A methionine lies among the leucines, valines and cysteines of a mostly helical binding site on protein S100-A1-like from sharks (Selachii). That protein is the target here, and the binder is a 67-residue minibinder with three helices.

Target sequence, possibly one domain of the protein: MSFELSQVNCALQTLLKVFKDAASSDNDKTTLNRKELYDLIQNQLPSIVQDDFDERFEGFYSCLEGGSNSKVNFKEFMCLLATIVVCREEQS

Starting binder: SPPLSRSEARRIGARRARRFLRENGIPEDDVRRLVSQFVDDDDDDELLFFVYVAIAVKFDGLLARAQ

Predicted complex (target, then binder):
């Protein structure tokens, strides 16, 4: 595995670990509730928290079938992060 | 002006990930196989979208870096 590919792997494993640690709540260790997701991003990924983050976070939940009560799996977590990163860069 | 839609963001992120992979000589198939261990998706653009987050985390300061 090349150095660059191993660094991508390292980042993915770090994101998964951060997600799993936050998903330590009650019955399902594979998903985050809304508060857990918000706190995770604020505490572990503060660099993506910019002026429009709260609006994007609210908009993310507005698209989910269960609304604010929806549980978020790792794939959905990654989609949210990727969307924020791309949108942040396009605003500059 | 309205923010980018999710599908627009996905296309842009996947394109940027492909550029990074090409510039660094990383075969796209190797990355696809790697990412598939973390998420179950058949869409190449979706997988590359996730790769862009990993790139940003490691190489372009998604987390704060010492400057």
């Amino acid at each position: 595995m090349s150095f660059e590919l191993s660094q991508v792997n390292c980042a993915l494993q770090t994101l998964l670990k951060v997600f799993k640690d936050a998903a330590s709540s009650d019955n399902d260790k594979t998903t985050l509730n809304r508060k857990e997701l918000y706190d995770l991003i604020q505490n572990q990924l503060p660099s993506i928290v910019q002026d429009d983050f709260d609006e994007r976070f609210e908009g993310f939940y507005s698209c989910l079938e269960g609304g604010s009560n929806s549980k978020v799996n790792f794939k959905e977590f990654m989609c949210l992060l990727a969307t924020i990163v791309v949108c942040r860069e396009e605003q500059s | 002006s309205p923010p980018l839609s999710r599908s627009e963001a996905r296309r842009i992120g996947a394109r940027r990930a492909r550029r990074f992979l090409r510039e660094n000589g990383i075969p796209e198939d190797d990355v696809r196989r790697l990412v598939s261990q973390f998420v179950d998706d058949d869409d190449d653009d979706e997988l590359l979208f996730f790769v862009y987050v990993a790139i940003a985390v490691k190489f372009d300061g998604l987390l704060a870096r010492a400057q």

All structures and outcomes are computed rather than measured, with each effect judged by comparing predicted interfaces. Each mutant is made from the best design so far and compared with it, and its substitutions are carried forward only where stated. Residues belong to the binder unless marked as the target's.

Leu34, in helix 2, rests against target Leu5, Val8, Asn9 and Leu12. What does p.Leu34Phe do?

Prediction: The calculation disfavors it. Phe34 keeps target Leu5 and Asn9 and reaches Met1, but loses Val8 and Leu12. The ring probably cannot settle where leucine does.

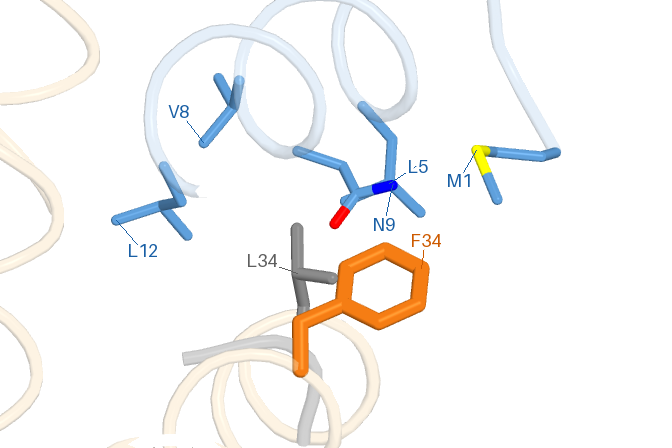
Close-up of p.Leu34Phe, with the old side chain gray, the new one orange, and target Met1, Leu5, Val8, Asn9 and Leu12 blue. These views use one predicted model apiece and draw its polar contacts as dashes; the discussion ignores those that don't recur across predictions.

Val35 in helix 2 grazes target Leu12, and Lys58 in helix 3 lies against target Gln7. How does p.Val35Glu/p.Lys58Glu fare?

Prediction: It is expected to hurt greatly, and the binder can no longer be placed reliably. A carboxylate near the target's nonpolar surface may be costly, but neither substitution can be singled out.

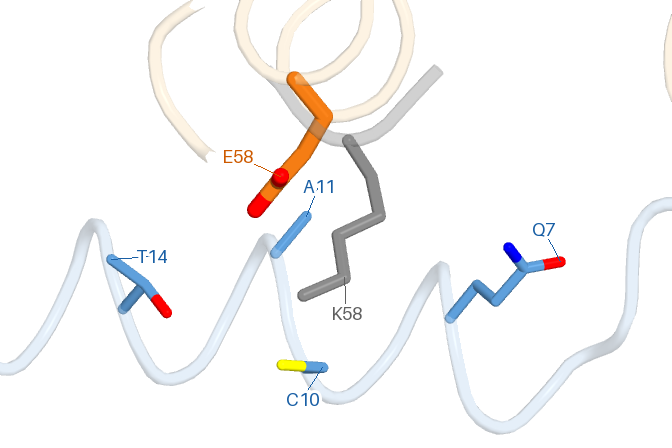
Position 58 in p.Lys58Glu, with target Gln7, Cys10, Ala11 and Thr14.

Arg6 in helix 1 touches target Cys79, and Lys58 meets target Gln7. What follows from p.Arg6Phe/p.Lys58Ala?

Prediction: The pair is predicted to be neutral. Phe6 touches target Cys79 and Thr83, while Ala58 only brushes target Gln7. The lysine seems dispensable, unless the two changes offset each other.

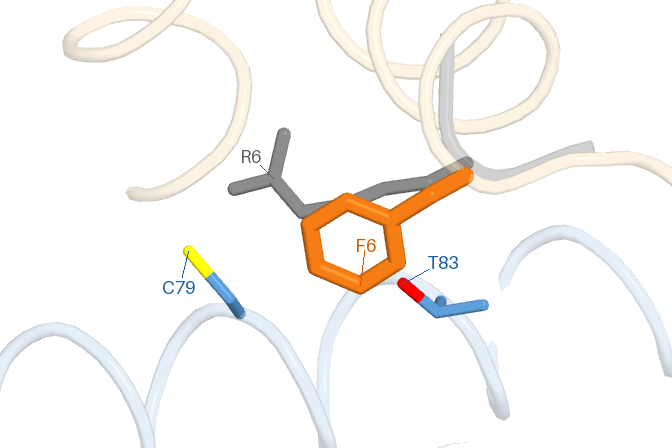
Target Cys79 and Thr83 beside p.Arg6Phe.

Val39, in the loop after helix 2, contacts target Phe74 and Lys75. What is the effect of p.Val39Tyr?

Prediction: The calculation has no real preference. Tyr39 makes no lasting contact, but Glu46 now meets target Lys75 and Phe49 meets target Cys79, which may compensate.

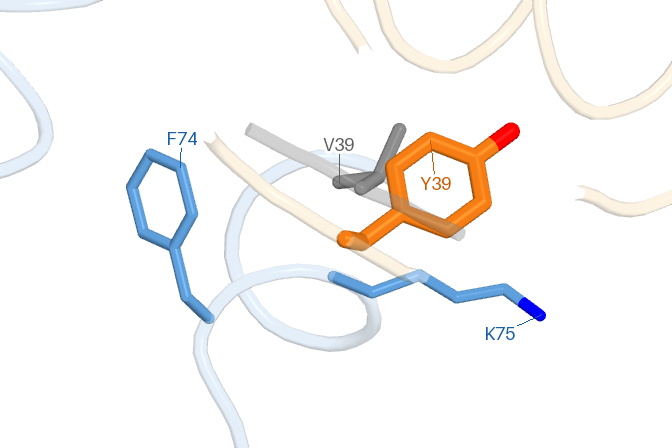
View of p.Val39Tyr with target Phe74 and Lys75.

Arg6 touches target Cys79, and Leu34 covers target Leu5, Val8, Asn9 and Leu12. What happens with p.Arg6Ile/p.Leu34Trp?

Prediction: This mutant is far inferior by the score. Ile6 shifts to target Cys63, and Trp34 touches only target Met1 and Leu5. As with phenylalanine, a bulky ring seems to fit poorly at position 34, although Ile6 may share the blame.

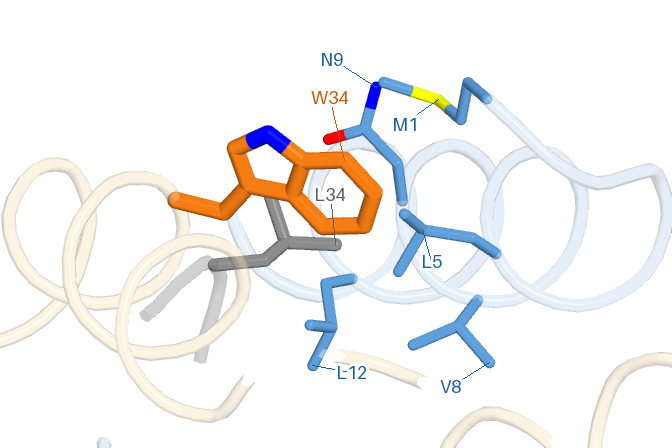
Close-up of p.Leu34Trp with target Met1, Leu5, Val8, Asn9 and Leu12.

Loop residue Asp41 forms a salt bridge with target Lys75, while Asp44 in helix 3 has no regular partner on the target. How does p.Asp41Thr/p.Asp44Glu compare?

Prediction: Little change is expected. Thr41 gives up the bridge and Glu44 stays unengaged. Target Lys75 instead pairs with binder Glu46 and makes a backbone hydrogen bond with binder Asp40, so neighboring residues apparently cover the loss.

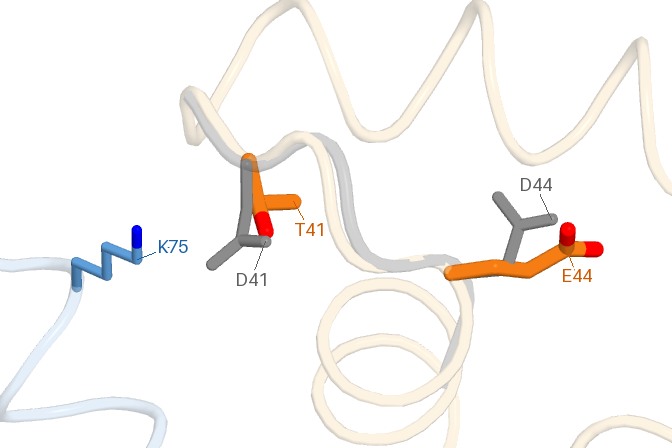
Target Lys75 with p.Asp41Thr/p.Asp44Glu.

Asn24 in helix 1 meets target Glu4. Leu62, in the tail, touches target Leu45, Ile48 and Val85 and has a backbone hydrogen bond with target Ser47. What does p.Asn24Met/p.Leu62Ile do?

Prediction: It is about level by the score. Of these contacts, only the one with target Val85 disappears, so the replacements probably do much the same job.

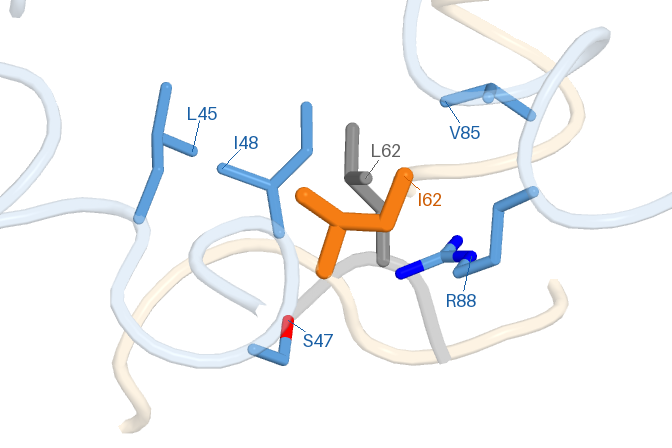
View of p.Leu62Ile with target Leu45, Ser47, Ile48 and Val85.

Val57, in helix 3, sits against target Ala11 and Leu15. What comes of p.Val57Met?

Prediction: The calculation favors it, and Met57 is carried forward. It touches the same residues, while Phe20 and Phe59 gain target Glu4, Lys58 gains target Ala11, and some loop contacts fade. The longer, flexible side chain may let the binder settle differently, though its own contacts do not explain the gain.

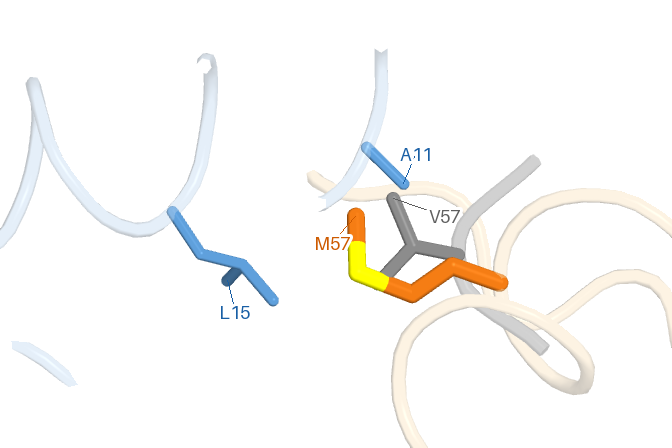
Target Ala11 and Leu15 beside p.Val57Met.

Phe20 in helix 1 touches target Glu4, and Phe38 in helix 2 spans target Leu12, Gln13, Leu16 and Phe74. How does p.Phe20Tyr/p.Phe38Leu fare?

Prediction: It is expected neither to help nor to hurt. Tyr20 merely skims target Val8, and Leu38 retains only target Leu12. New contacts from Ile26, Asp30 and Val35 may make up the difference.

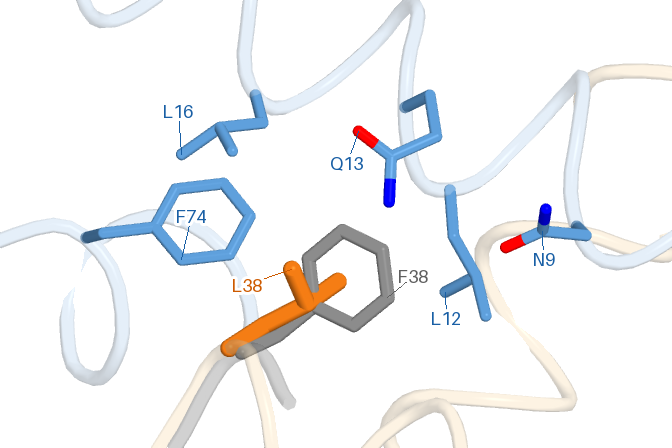
Close-up of p.Phe38Leu with target Leu12, Gln13, Leu16 and Phe74.

Ile55 in helix 3 just reaches target Val8, and Ala64 in the tail has no consistent contact. What is the effect of p.Ile55Val/p.Ala64His?

Prediction: The pair is predicted to be deleterious. Contacts at both positions are unchanged, leaving the cause unclear. Elsewhere, Phe38 loses target Phe74 and Phe49 loses target Thr83.

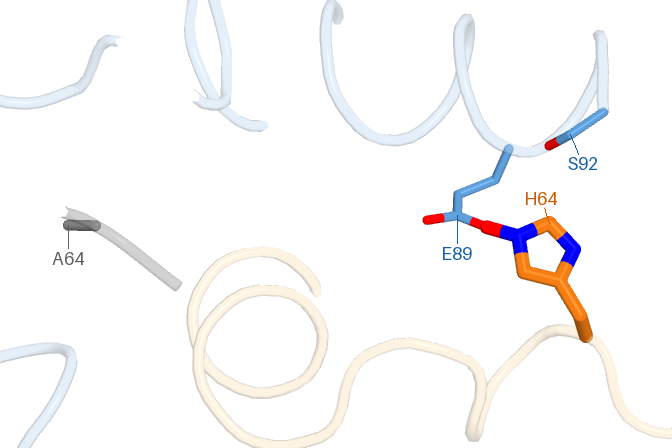
Target Glu89 and Ser92 with p.Ala64His, the old binder superimposed on the new pose.

Ile12 in helix 1 contacts target Val86 and Glu90, and Val53 in helix 3 lies against target Met78, Leu81 and Ala82. What happens with p.Ile12Arg/p.Val53Leu?

Prediction: This mutant is superior by the score, and both substitutions are kept. Arg12 leaves target Val86 but forms a salt bridge with target Glu90. Leu53 retains valine's partners and adds target Leu15, spanning two target helices. Charge pairing, fuller nonpolar packing or both could account for the gain.

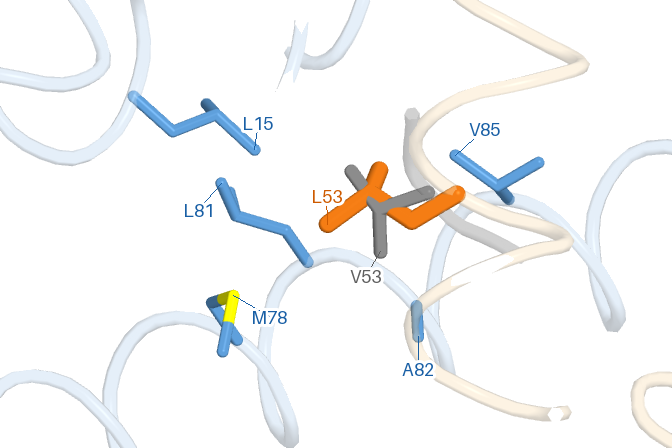
View of p.Val53Leu with target Leu15, Met78, Leu81 and Ala82.

Ala9 in helix 1 faces target Thr83 and Val86, while Val39 touches target Phe74, Lys75 and Met78. How does p.Ala9Trp/p.Val39Met compare?

Prediction: It is expected to hurt. Trp9 adds target Cys87 and Glu90, the very contacts that Leu4 loses, and Met39 lets go of target Lys75. The large indole may simply displace its neighbor, though its effect is not isolated.

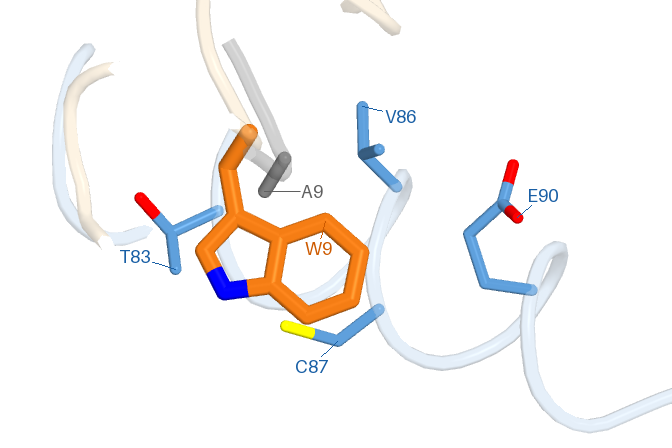
Target Thr83, Val86, Cys87 and Glu90 around p.Ala9Trp.

Met57 contacts target Ala11 and Leu15, and Lys58 now runs along target Gln7, Cys10 and Ala11. What does p.Met57Val/p.Lys58Ala do?

Prediction: The calculation finds little difference. Val57 keeps the same partners, and Ala58 retains only target Gln7. Leu34 and Val35 pick up target Leu12. Methionine's earlier advantage therefore seems to depend on the surrounding residues.

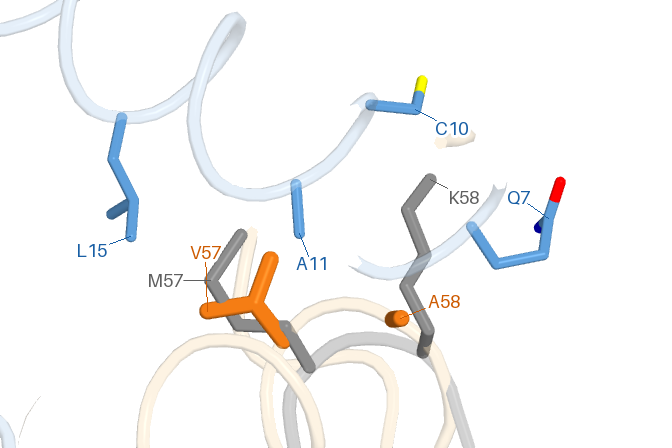
Close-up of p.Met57Val/p.Lys58Ala with target Gln7, Cys10, Ala11 and Leu15.

Leu53 touches target Leu15, Met78, Leu81 and Ala82, and Met57 touches target Ala11 and Leu15. What follows from p.Leu53Val/p.Met57Val?

Prediction: It is strongly disfavored by the calculation, even with Arg12 present. Val57 keeps its partners, but Val53 falls short of target Leu15. Since Val57 is tolerated in the preceding mutant, losing leucine is the likelier cause, perhaps compounded by shortening both side chains at once.

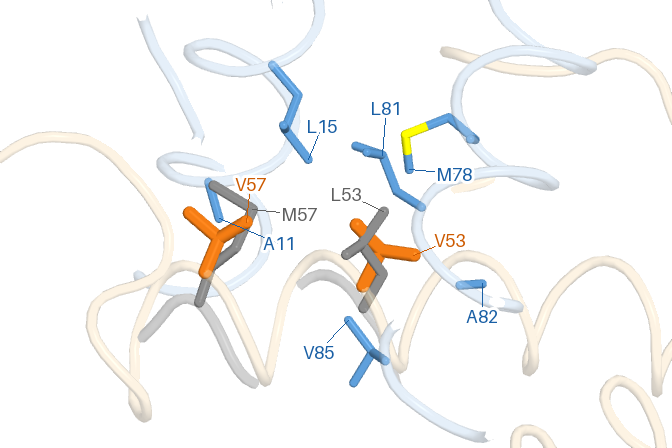
View of p.Leu53Val/p.Met57Val with target Ala11, Leu15, Met78, Leu81 and Ala82.

Phe38 rests on target Leu12, Gln13 and Leu16, and Asp41 pairs with target Lys75. How does p.Phe38Tyr/p.Asp41Glu fare?

Prediction: A neutral effect is predicted. Tyr38 preserves the ring's packing and adds a hydrogen bond to target Asn9, while Glu41 maintains the salt bridge. Both appear to conserve the existing chemistry.

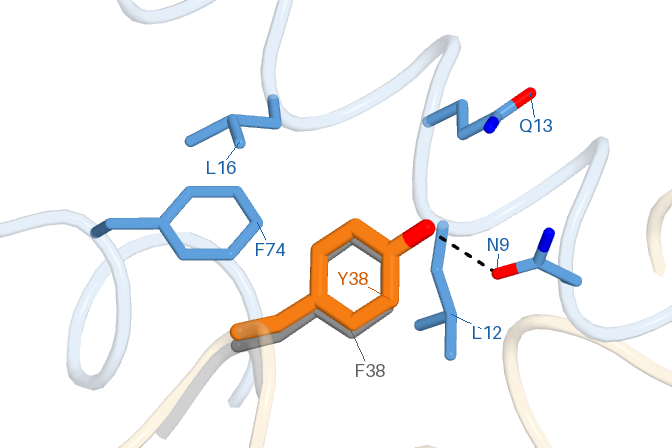
Target Asn9, Leu12, Gln13 and Leu16 beside p.Phe38Tyr.

Glu46 in helix 3 brushes target Cys79, while Leu53 reaches target Leu15, Met78, Leu81 and Ala82. What comes of p.Glu46Ile/p.Leu53Ile?

Prediction: The pair is predicted to be severely deleterious. Ile46 touches target Lys75, and Ile53 exchanges target Leu15 for Val85. Like valine, isoleucine branches next to the backbone and misses that leucine, suggesting that shape matters here. Removing an acid near target Lys75 may also contribute.

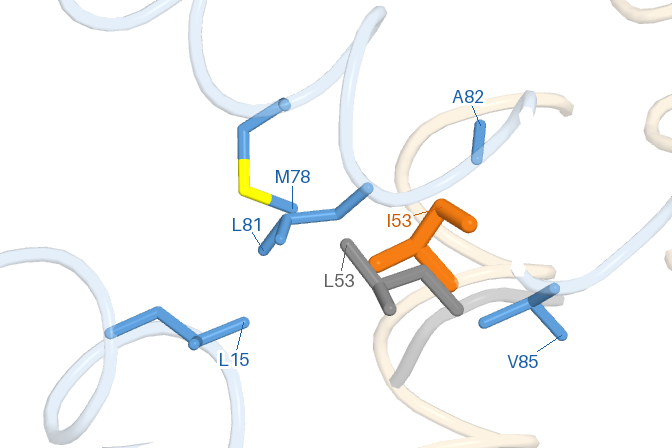
Close-up of p.Leu53Ile with target Leu15, Met78, Leu81, Ala82 and Val85.

Arg6 now only grazes target Cys79 and Thr83, and Asp41 bridges to target Lys75. What is the effect of p.Arg6Pro/p.Asp41Thr?

Prediction: By the score, it roughly ties the best design so far. Pro6 has no lasting contact, and Thr41 hardly reaches the lysine. Asp40 and Glu46 again engage target Lys75, probably replacing the lost bridge.

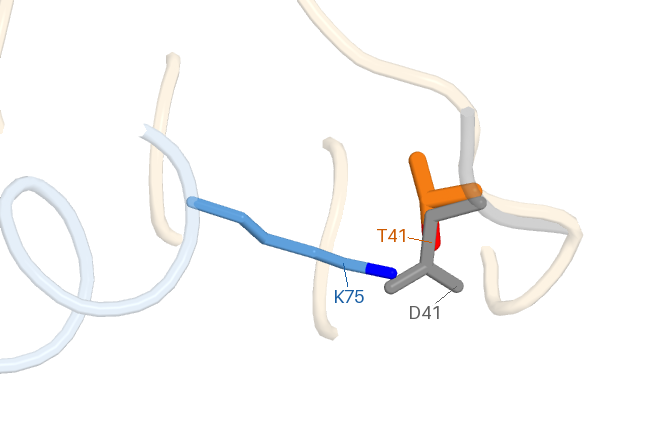
View of p.Asp41Thr with target Lys75.

Phe38 lies against target Leu12, Gln13 and Leu16. What does p.Phe38Tyr do on its own?

Prediction: It is neither favored nor disfavored. The packing persists and the hydrogen bond to target Asn9 reappears, while Leu62 loses its backbone bond with target Ser47. The new bond may do little more than replace bonds to water.

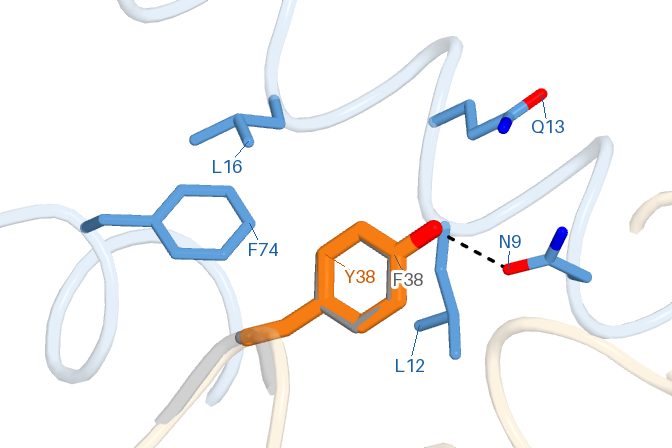
The single substitution p.Phe38Tyr with target Asn9, Leu12, Gln13 and Leu16.

In the tail, Leu63 lightly touches target Ser47, and Arg65 has no settled partner. How does p.Leu63Ser/p.Arg65Phe compare?

Prediction: It is predicted to be neutral. Ser63 makes a backbone hydrogen bond with target Ser47, Phe65 meets target Thr14, Val18 and Leu45, and Ala66 bonds to the backbone of target Gln44. However, Leu62 loses its hydrogen bond and Tyr52 loses target Val85. These losses, or the cost of ordering a flexible tail, may cancel the gains.

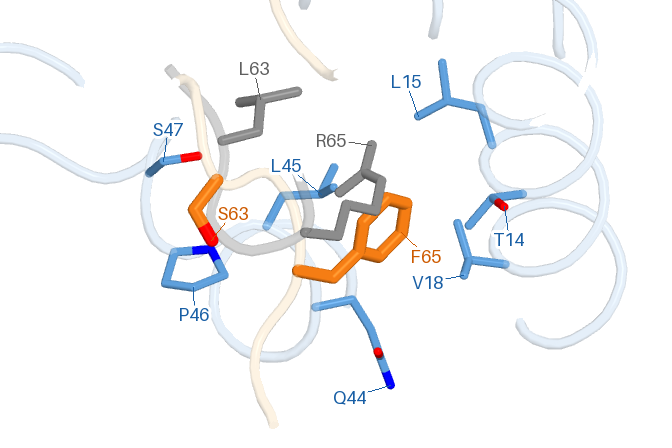
Target Thr14, Val18, Gln44, Leu45 and Ser47 with p.Leu63Ser/p.Arg65Phe, the old binder superimposed on the new pose.

The best design overall carries p.Ile12Arg/p.Val53Leu/p.Val57Met. It is far superior to the starting binder by the score, and its interface is predicted with confidence.

Final binder: SPPLSRSEARRRGARRARRFLRENGIPEDDVRRLVSQFVDDDDDDELLFFVYLAIAMKFDGLLARAQ

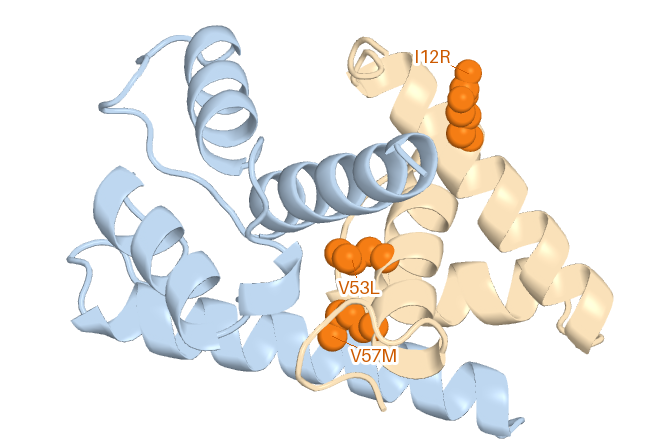
The whole final complex, with the target pale blue, the binder pale orange and the side chains that differ from the start as orange spheres.

The predictions favor a binder that lays a nonpolar face of helix 3 across the target's helices. Position 53 is best served by leucine, which reaches target Leu15 as well as Met78, Leu81 and Ala82. Methionine suits position 57, although valine is tolerated alongside Leu53 and Ala58. Phe49, Phe50 and Tyr52 supply further packing in the model but are never varied. In helix 2, leucine is preferred at 34, while 38 accepts phenylalanine, tyrosine and, in one paired mutant, leucine.

Around this core, the favored design matches charges: Arg12 and Arg16 face the acidic patch of target Glu89 and Glu90, and an acid at 41 or 46 pairs with target Lys75. Extra tail contacts bring no predicted gain. The calculations argue against aromatic rings at 34 and, on the evidence of paired substitutions only, against valine or isoleucine at 53, glutamates at 35 and 58 together, Trp9 with Met39, and Val55 with His64.